Client: The target is a Death-on-curing protein from Bacillales, possibly just one domain of it: MNYISEQDIVRINAYVIEKYSPGEQKGINSYKELDSARNRPKQSLFGKDAYPTLFTKCATLCHSLIKNHPFYNANKRTALWSLIYMLRINGYKLTASEETVEEMILFIAQRDDKTINLQEHIQFISEWIERHTEKQIRS

The starting design is a 64-residue minibinder: MSMPEFEQKVFALLENPDATAEDAQKLEEEVMSSPDFDPDDEETKDVLFWLDFAIFFLAQREKQ

Backbone model:
Amino acid sequence: MNYISEQDIVRINAYVIEKYSPGEQKGINSYKELDSARNRPKQSLFGKDAYPTLFTKCATLCHSLIKNHPFYNANKRTALWSLIYMLRINGYKLTASEETVEEMILFIAQRDDKTINLQEHIQFISEWIERHTEKQIRS
Amino acid sequence: MSMPEFEQKVFALLENPDATAEDAQKLEEEVMSSPDFDPDDEETKDVLFWLDFAIFFLAQREKQ
């Protein structure tokens, strides 16, 4: 299992701002929220992985980056590209169009955590990721 | 070399802690010189996108 690093997420934030919204402020608004989002996929409960699959790990990372809002700008697009990057370093390619993924990201952003079962929500996101992901052919 | 193989090489550079933006730029030259290079082909577009990302990403890492 290859995990995206905090520094990689920060580099992705800089990239997506430079590419898609140049002029917006880059960087971390809350180090605490970024640390929380980056570490959530690695959580264990009773000596077991709380998020045992790549897809549940990616789901928790993406959800946390969107909801925790750790950057000044481009938190949703940073979450998208961090998801893509983490999948790719584990040998998987997200096959959904960027527009289709943006719809899922808005779905996540618009849900009120007080009105949902978070475990079921993370499971739904992970199943969506899995359905839209293909294993890469290796040479 | 096929476009999927080039893409794998881009990700190998991203995962290599010693890789540089120059390494990614040299890989871009190889891609553009390939007989399989077609700027309208979806696989070629994917490789070019990841090269653009890698050049930026590695350059930022070098500033650290």

Where do they meet?

Consultant: The binder's first and third helices face a mostly helical site. One stretch of the target supplies Asp8, Arg11, Ile12, Ala14, Tyr15, Glu18 and Lys19, and another supplies Trp81, Ile84, Tyr85, Arg88 and Ile89. Lys93 and the target's C-terminal tail lie at the edge. Every structure and outcome here is computed, with none measured in a lab. Each trial mutates the binder and is compared with the template, the best design so far.

Client: The first trial is Asp52Trp/Gln60Trp, both in helix 3. Asp52 hydrogen-bonds to target Tyr15 and forms a salt bridge with Lys19, while Gln60 rests on target Arg11. What happens?

Consultant: It ranks far worse, and the model cannot place the binder reliably. Tryptophan cannot replace the salt bridge, and two bulky rings may crowd the interface, though either mutation could be responsible.

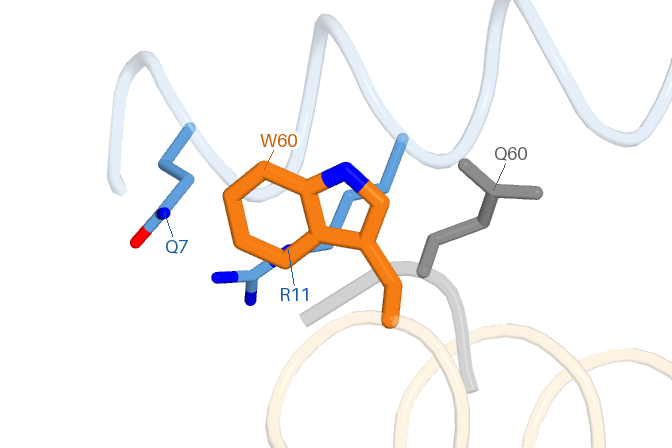
Gln60Trp near target Gln7 and Arg11, with the old side chain in gray, the new in orange and target residues in blue. Each close-up shows one of several predicted models, with close polar atoms joined by dashes; the text goes by what most predictions agree on, which may be fewer bonds.

Client: What about Leu14Met/Phe57Val? Leu14, in helix 1, touches target Tyr85, and Phe57, in helix 3, lies against target Asp8 and Arg11.

Consultant: That is a predicted loss, with an uncertain pose. Valine may be too short to cover the same surface and is less comfortable in a helix, but its effect cannot be separated from that of Met14.

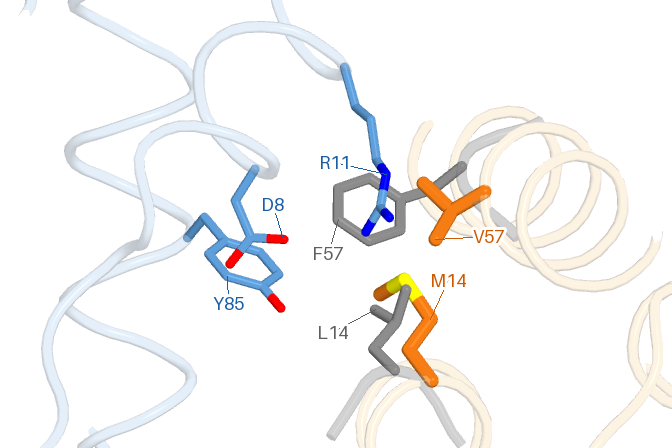
Phe57Val and Leu14Met with target Asp8, Arg11 and Tyr85.

Client: And Glu7Leu/Phe57Leu? Glu7, in helix 1, packs against target Arg88 and pairs with its charge, and Phe57 again starts on target Asp8 and Arg11.

Consultant: The calculation disfavors it and finds no dependable arrangement. Leucine at 7 gives up a salt bridge, while at 57 it may lack reach.

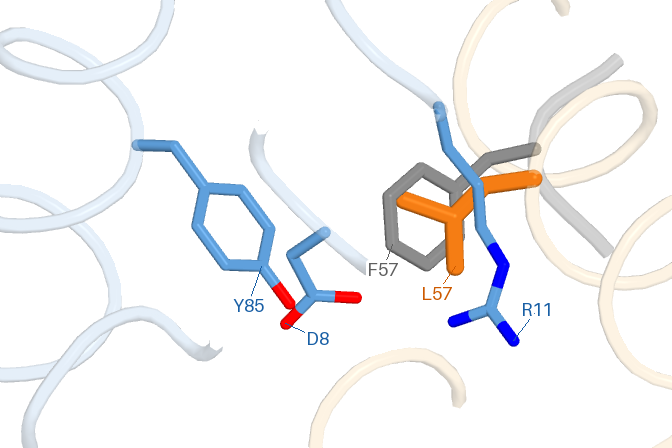
Phe57Leu beside target Asp8, Arg11 and Tyr85.

Client: Next is Gln8Met/Gln64Asn. Gln8, in helix 1, hydrogen-bonds to target Ile137 and Ser139 and touches Arg138. Gln64, at the binder's end, only grazes target Arg11.

Consultant: By the model, this one is less likely to bind, and its position is unresolved. Methionine lacks the amide that bonds to the target's tail, which may matter more than shortening a marginal contact at 64.

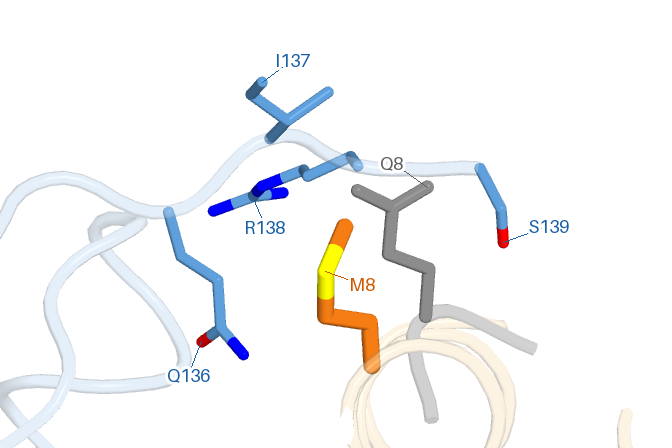
Gln8Met beside target Gln136, Ile137, Arg138 and Ser139.

Client: How does Glu15Ala/Trp50Phe fare? Glu15, in helix 1, leans on target Ile89, and Trp50, in helix 3, sits against target Trp81 and Ile84.

Consultant: It ranks worse, with no trustworthy complex to inspect. Both side chains shrink, so thinner packing on those hydrophobic residues is a plausible cause.

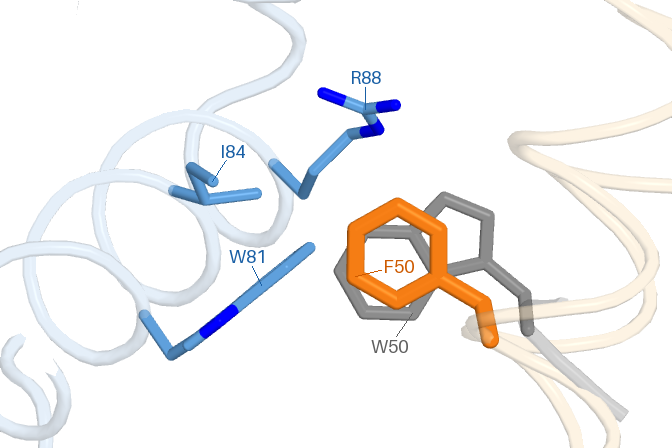
Trp50Phe with target Trp81, Ile84 and Arg88.

Client: Then Trp50Glu/Asp52Ile? Trp50 covers target Trp81 and Ile84, and Asp52 has its polar links to target Tyr15 and Lys19.

Consultant: The predicted loss is large, and no clear pose emerges. The chemistry seems mismatched twice over: a charge faces a hydrophobic patch, and a hydrocarbon faces partners that offer a hydrogen bond and a salt bridge.

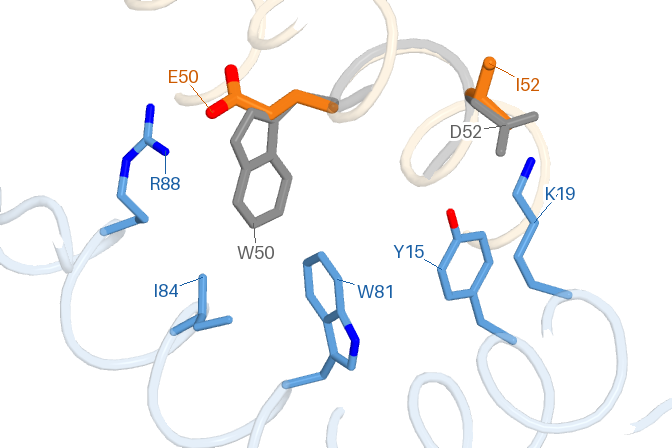
Asp52Ile and Trp50Glu laid onto the template's pose, with target Tyr15, Lys19, Trp81, Ile84 and Arg88.

Client: Consider Asp40Lys/Phe49Met. Asp40 is in a loop with no consistent target contact, and Phe49, in helix 3, packs against target Trp81.

Consultant: This ranks far better and becomes the template. Met49 keeps the contact with target Trp81, and binder Phe53 now reaches that ring too, although Gln8 leaves target Arg138. Flexible methionine may let its neighbors settle more closely. Lys40 makes no lasting contact, but the charge reversal could still contribute.

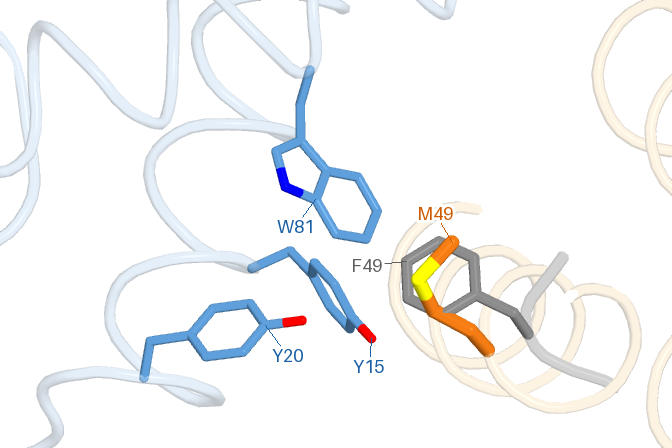
Phe49Met among target Tyr15, Tyr20 and Trp81.

Client: What does Glu5Asp/Val47Leu do? Glu5, in helix 1, now just brushes target Ser139, and Val47, in helix 3, has no regular target partner.

Consultant: It is disfavored by the calculation. Neither new residue holds a contact, and losing so faint a touch explains little. Aspartate's weaker preference for helices may play a part.

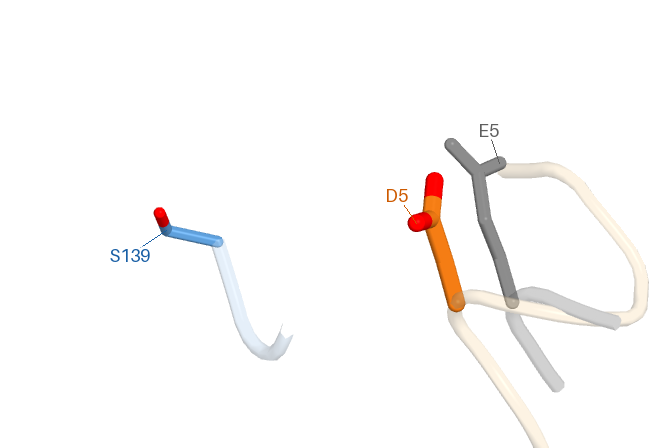
Glu5Asp near target Ser139.

Client: And Ala12Asp/Glu15Gln, both in helix 1? Ala12 has no stable contact with the target, while Glu15 rests on target Ile89.

Consultant: The model rates it more likely to bind, so both mutations join the template. Gln15 stays on target Ile89, and Asp12 finds no steady partner. Binder Gln8 trades its hydrogen bond to the backbone of target Ile137 for one to Arg88. A neutral amide of glutamate's length may suit the hydrophobic neighbor better, though Asp12 could share the credit.

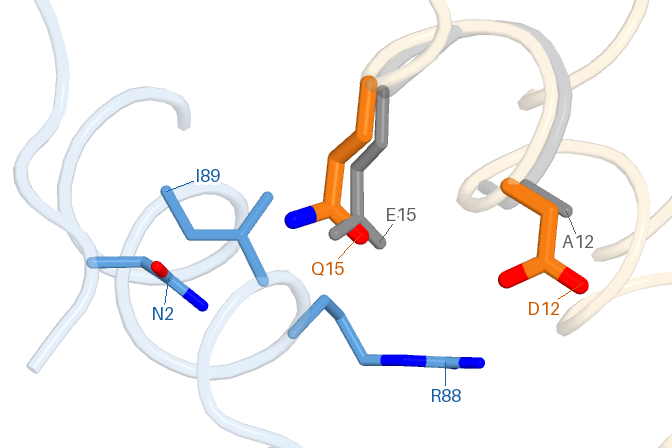
Glu15Gln and Ala12Asp with target Asn2, Arg88 and Ile89.

Client: Now Phe11Thr/Phe57Met. Phe11, in helix 1, packs against target Tyr85 and Arg88, and Phe57 now touches target Asp8, Arg11 and Tyr85.

Consultant: That is a predicted gain, and the pair is carried forward. Thr11 contacts target Arg88 and Ile89, while Met57 contacts Asp8, Arg11 and Ile12. Binder Trp50 picks up target Tyr85, and Glu7 and Asp46 both engage target Lys93. In exchange, Gln8 loses its bond to target Arg88, and Asp52 no longer packs on target Tyr15.

Removing two rings may allow a closer fit around target Tyr85. Long, unbranched methionine may also reach where valine and leucine cannot, but each comes with a different companion mutation.

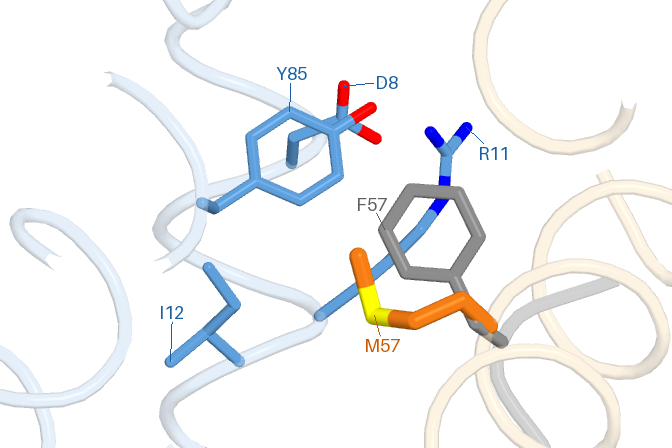
Phe57Met with target Asp8, Arg11, Ile12 and Tyr85.

Client: What of Gln25Lys/Val47Leu? Neither Gln25, in helix 2, nor Val47 is in steady touch with the target.

Consultant: It ranks about the same, so the template stays. Both positions remain off the interface. Binder Glu7 loses contacts with target Arg88 and Lys93 while Asp46 gains a salt bridge to Arg88, perhaps an even trade. Leu47 appears tolerable, which hints that Glu5Asp accounts for the earlier loss, although the templates differ.

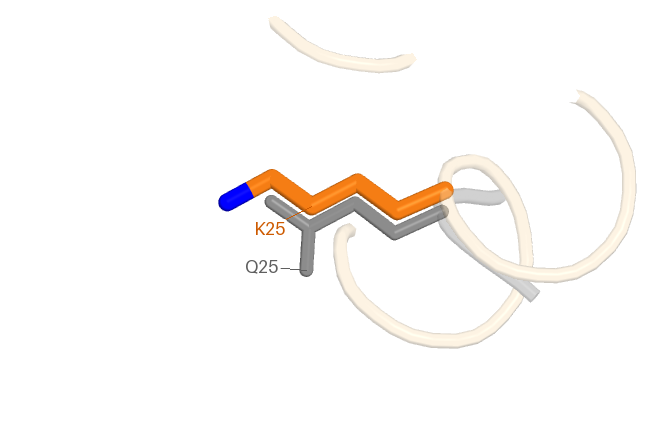
Gln25Lys, with no target residue close enough to be drawn.

Client: And Ser2Thr/Pro4Thr? Ser2, in the opening loop, has no persistent contact, and Pro4, in helix 1, skims target Gln136.

Consultant: The prediction is essentially unchanged, and neither is kept. Thr2 stays unengaged and Thr4 lightly touches target Ile137, so this end of the binder probably contributes little.

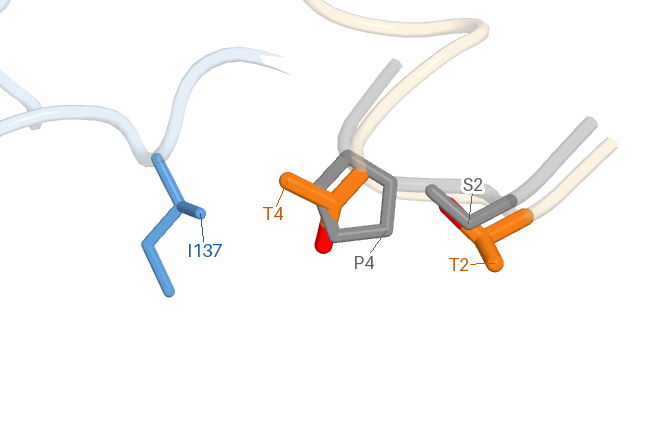
Pro4Thr and Ser2Thr with target Ile137.

Client: Take Phe53His/Phe56Leu, in helix 3. Phe53 contacts target Ile12, Tyr15, Trp81 and Tyr85, and Phe56 lies over target Ala14, Tyr15 and Glu18.

Consultant: The calculation strongly disfavors it and cannot settle on a pose. Histidine is smaller and more polar, and leucine lacks a flat face, so packing around target Tyr15 probably suffers.

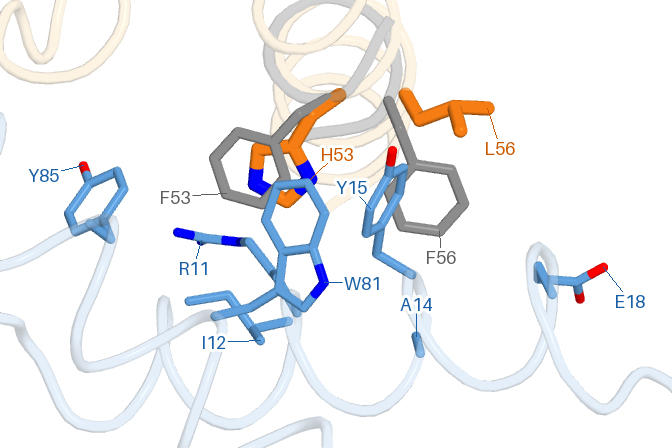
Phe56Leu and Phe53His laid onto the template's pose, with target residues including Ile12, Tyr15, Glu18, Trp81 and Tyr85.

Client: How about Phe53Glu/Gln64Ser? Phe53 has those same four partners, and Gln64 now hydrogen-bonds to target Arg11.

Consultant: By the model, it is far less likely to bind. Ser64 keeps the hydrogen bond, but Glu53 retains only target Tyr15 and Trp81. Binder Trp50 loses target Trp81 and Ile84, and Thr11 loses Arg88. Asp52 and Met57 gain packing on target Tyr15 and Tyr85 respectively, apparently too little to compensate. A charge in the hydrophobic center is the likelier cause.

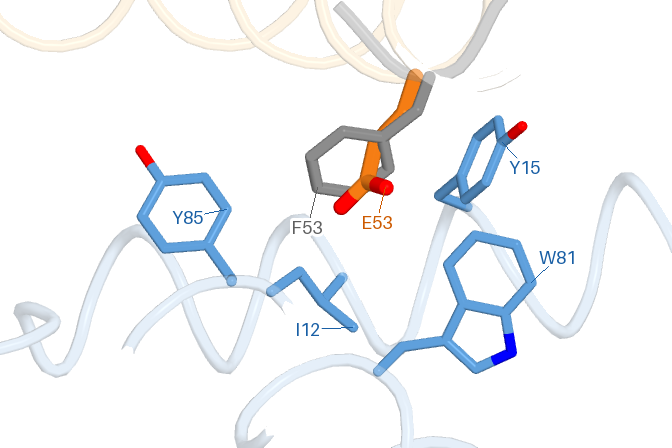
Phe53Glu among target Ile12, Tyr15, Trp81 and Tyr85.

Client: And Arg61Ile/Gln64Tyr? Arg61, late in helix 3, lies against target Arg11, to which Gln64 hydrogen-bonds.

Consultant: It ranks much worse. Ile61 still touches target Arg11, while Tyr64 moves to Val10 and makes a backbone hydrogen bond with Gln7. Farther away, binder Glu7 comes off target Lys93 and Thr11 off Arg88, though Asp46 gains a salt bridge to Arg88. The binder may be shifting to accommodate the new residues, but the contacts do not fully explain so large a drop.

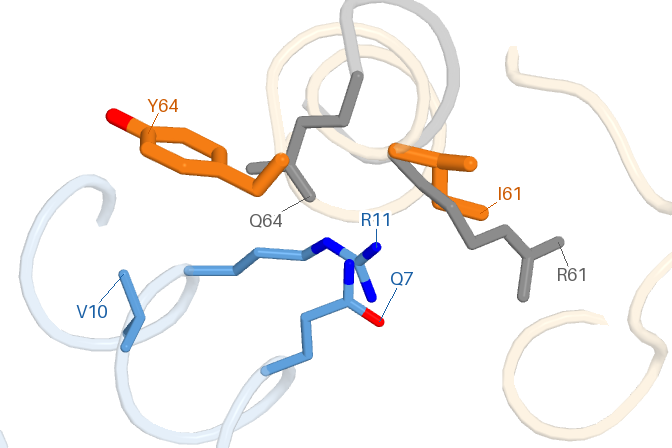
Gln64Tyr and Arg61Ile with target Gln7, Val10 and Arg11, the old binder laid onto the new pose.

Client: What about Asp46Glu/Met49Glu, in helix 3? Asp46 forms a salt bridge with target Lys93, and Met49 packs against target Trp81.

Consultant: The calculation favors neither version over the other, so the template stands. Glu46 preserves the bridge, and Glu49 stays on target Trp81 while pairing with Lys19. Binder Gln8 and Asp12 also engage target Arg138. The added salt bridges bring no net gain, perhaps because their charges must shed water to form them.

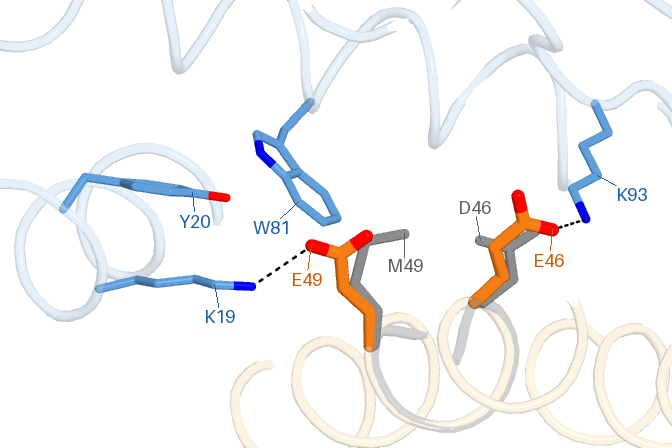
Met49Glu and Asp46Glu with target Lys19, Tyr20, Trp81 and Lys93.

Client: Which design is best overall?

Consultant: The one carrying Phe11Thr/Ala12Asp/Glu15Gln/Asp40Lys/Phe49Met/Phe57Met. It ranks far better than the start, and its interface is predicted with confidence: MSMPEFEQKVTDLLQNPDATAEDAQKLEEEVMSSPDFDPKDEETKDVLMWLDFAIFMLAQREKQ

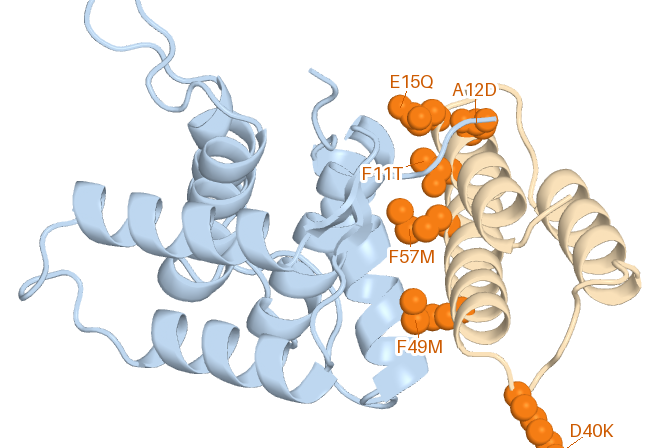
The final complex, with the target in pale blue, the binder in pale orange and the side chains that differ from the start as orange spheres.

Client: So what does this target want from a binder?

Consultant: The predictions favor an aromatic center, with binder Trp50, Phe53 and Phe56 covering target Ile12, Tyr15, Trp81, Ile84 and Tyr85. Around it they favor flexible side chains at 49 and 57, methionine in the best design, with Leu14 on target Tyr85 and small Thr11 and neutral Gln15 by target Ile89. At the rim, acidic residues meet the target's positive charges: Glu7 with Arg88 and Lys93, Asp46 with Lys93, and Asp52 with Lys19. Binder Gln60, Arg61 and Gln64 surround target Arg11.

Since the mutations come in pairs, each single preference is an inference. The calculations argue against smaller or charged residues at binder positions 50 and 53, hydrophobic replacements for Glu7 or Asp52, and nonpolar or aromatic substitutions at the end of helix 3. Extra salt bridges alone need not improve predicted binding.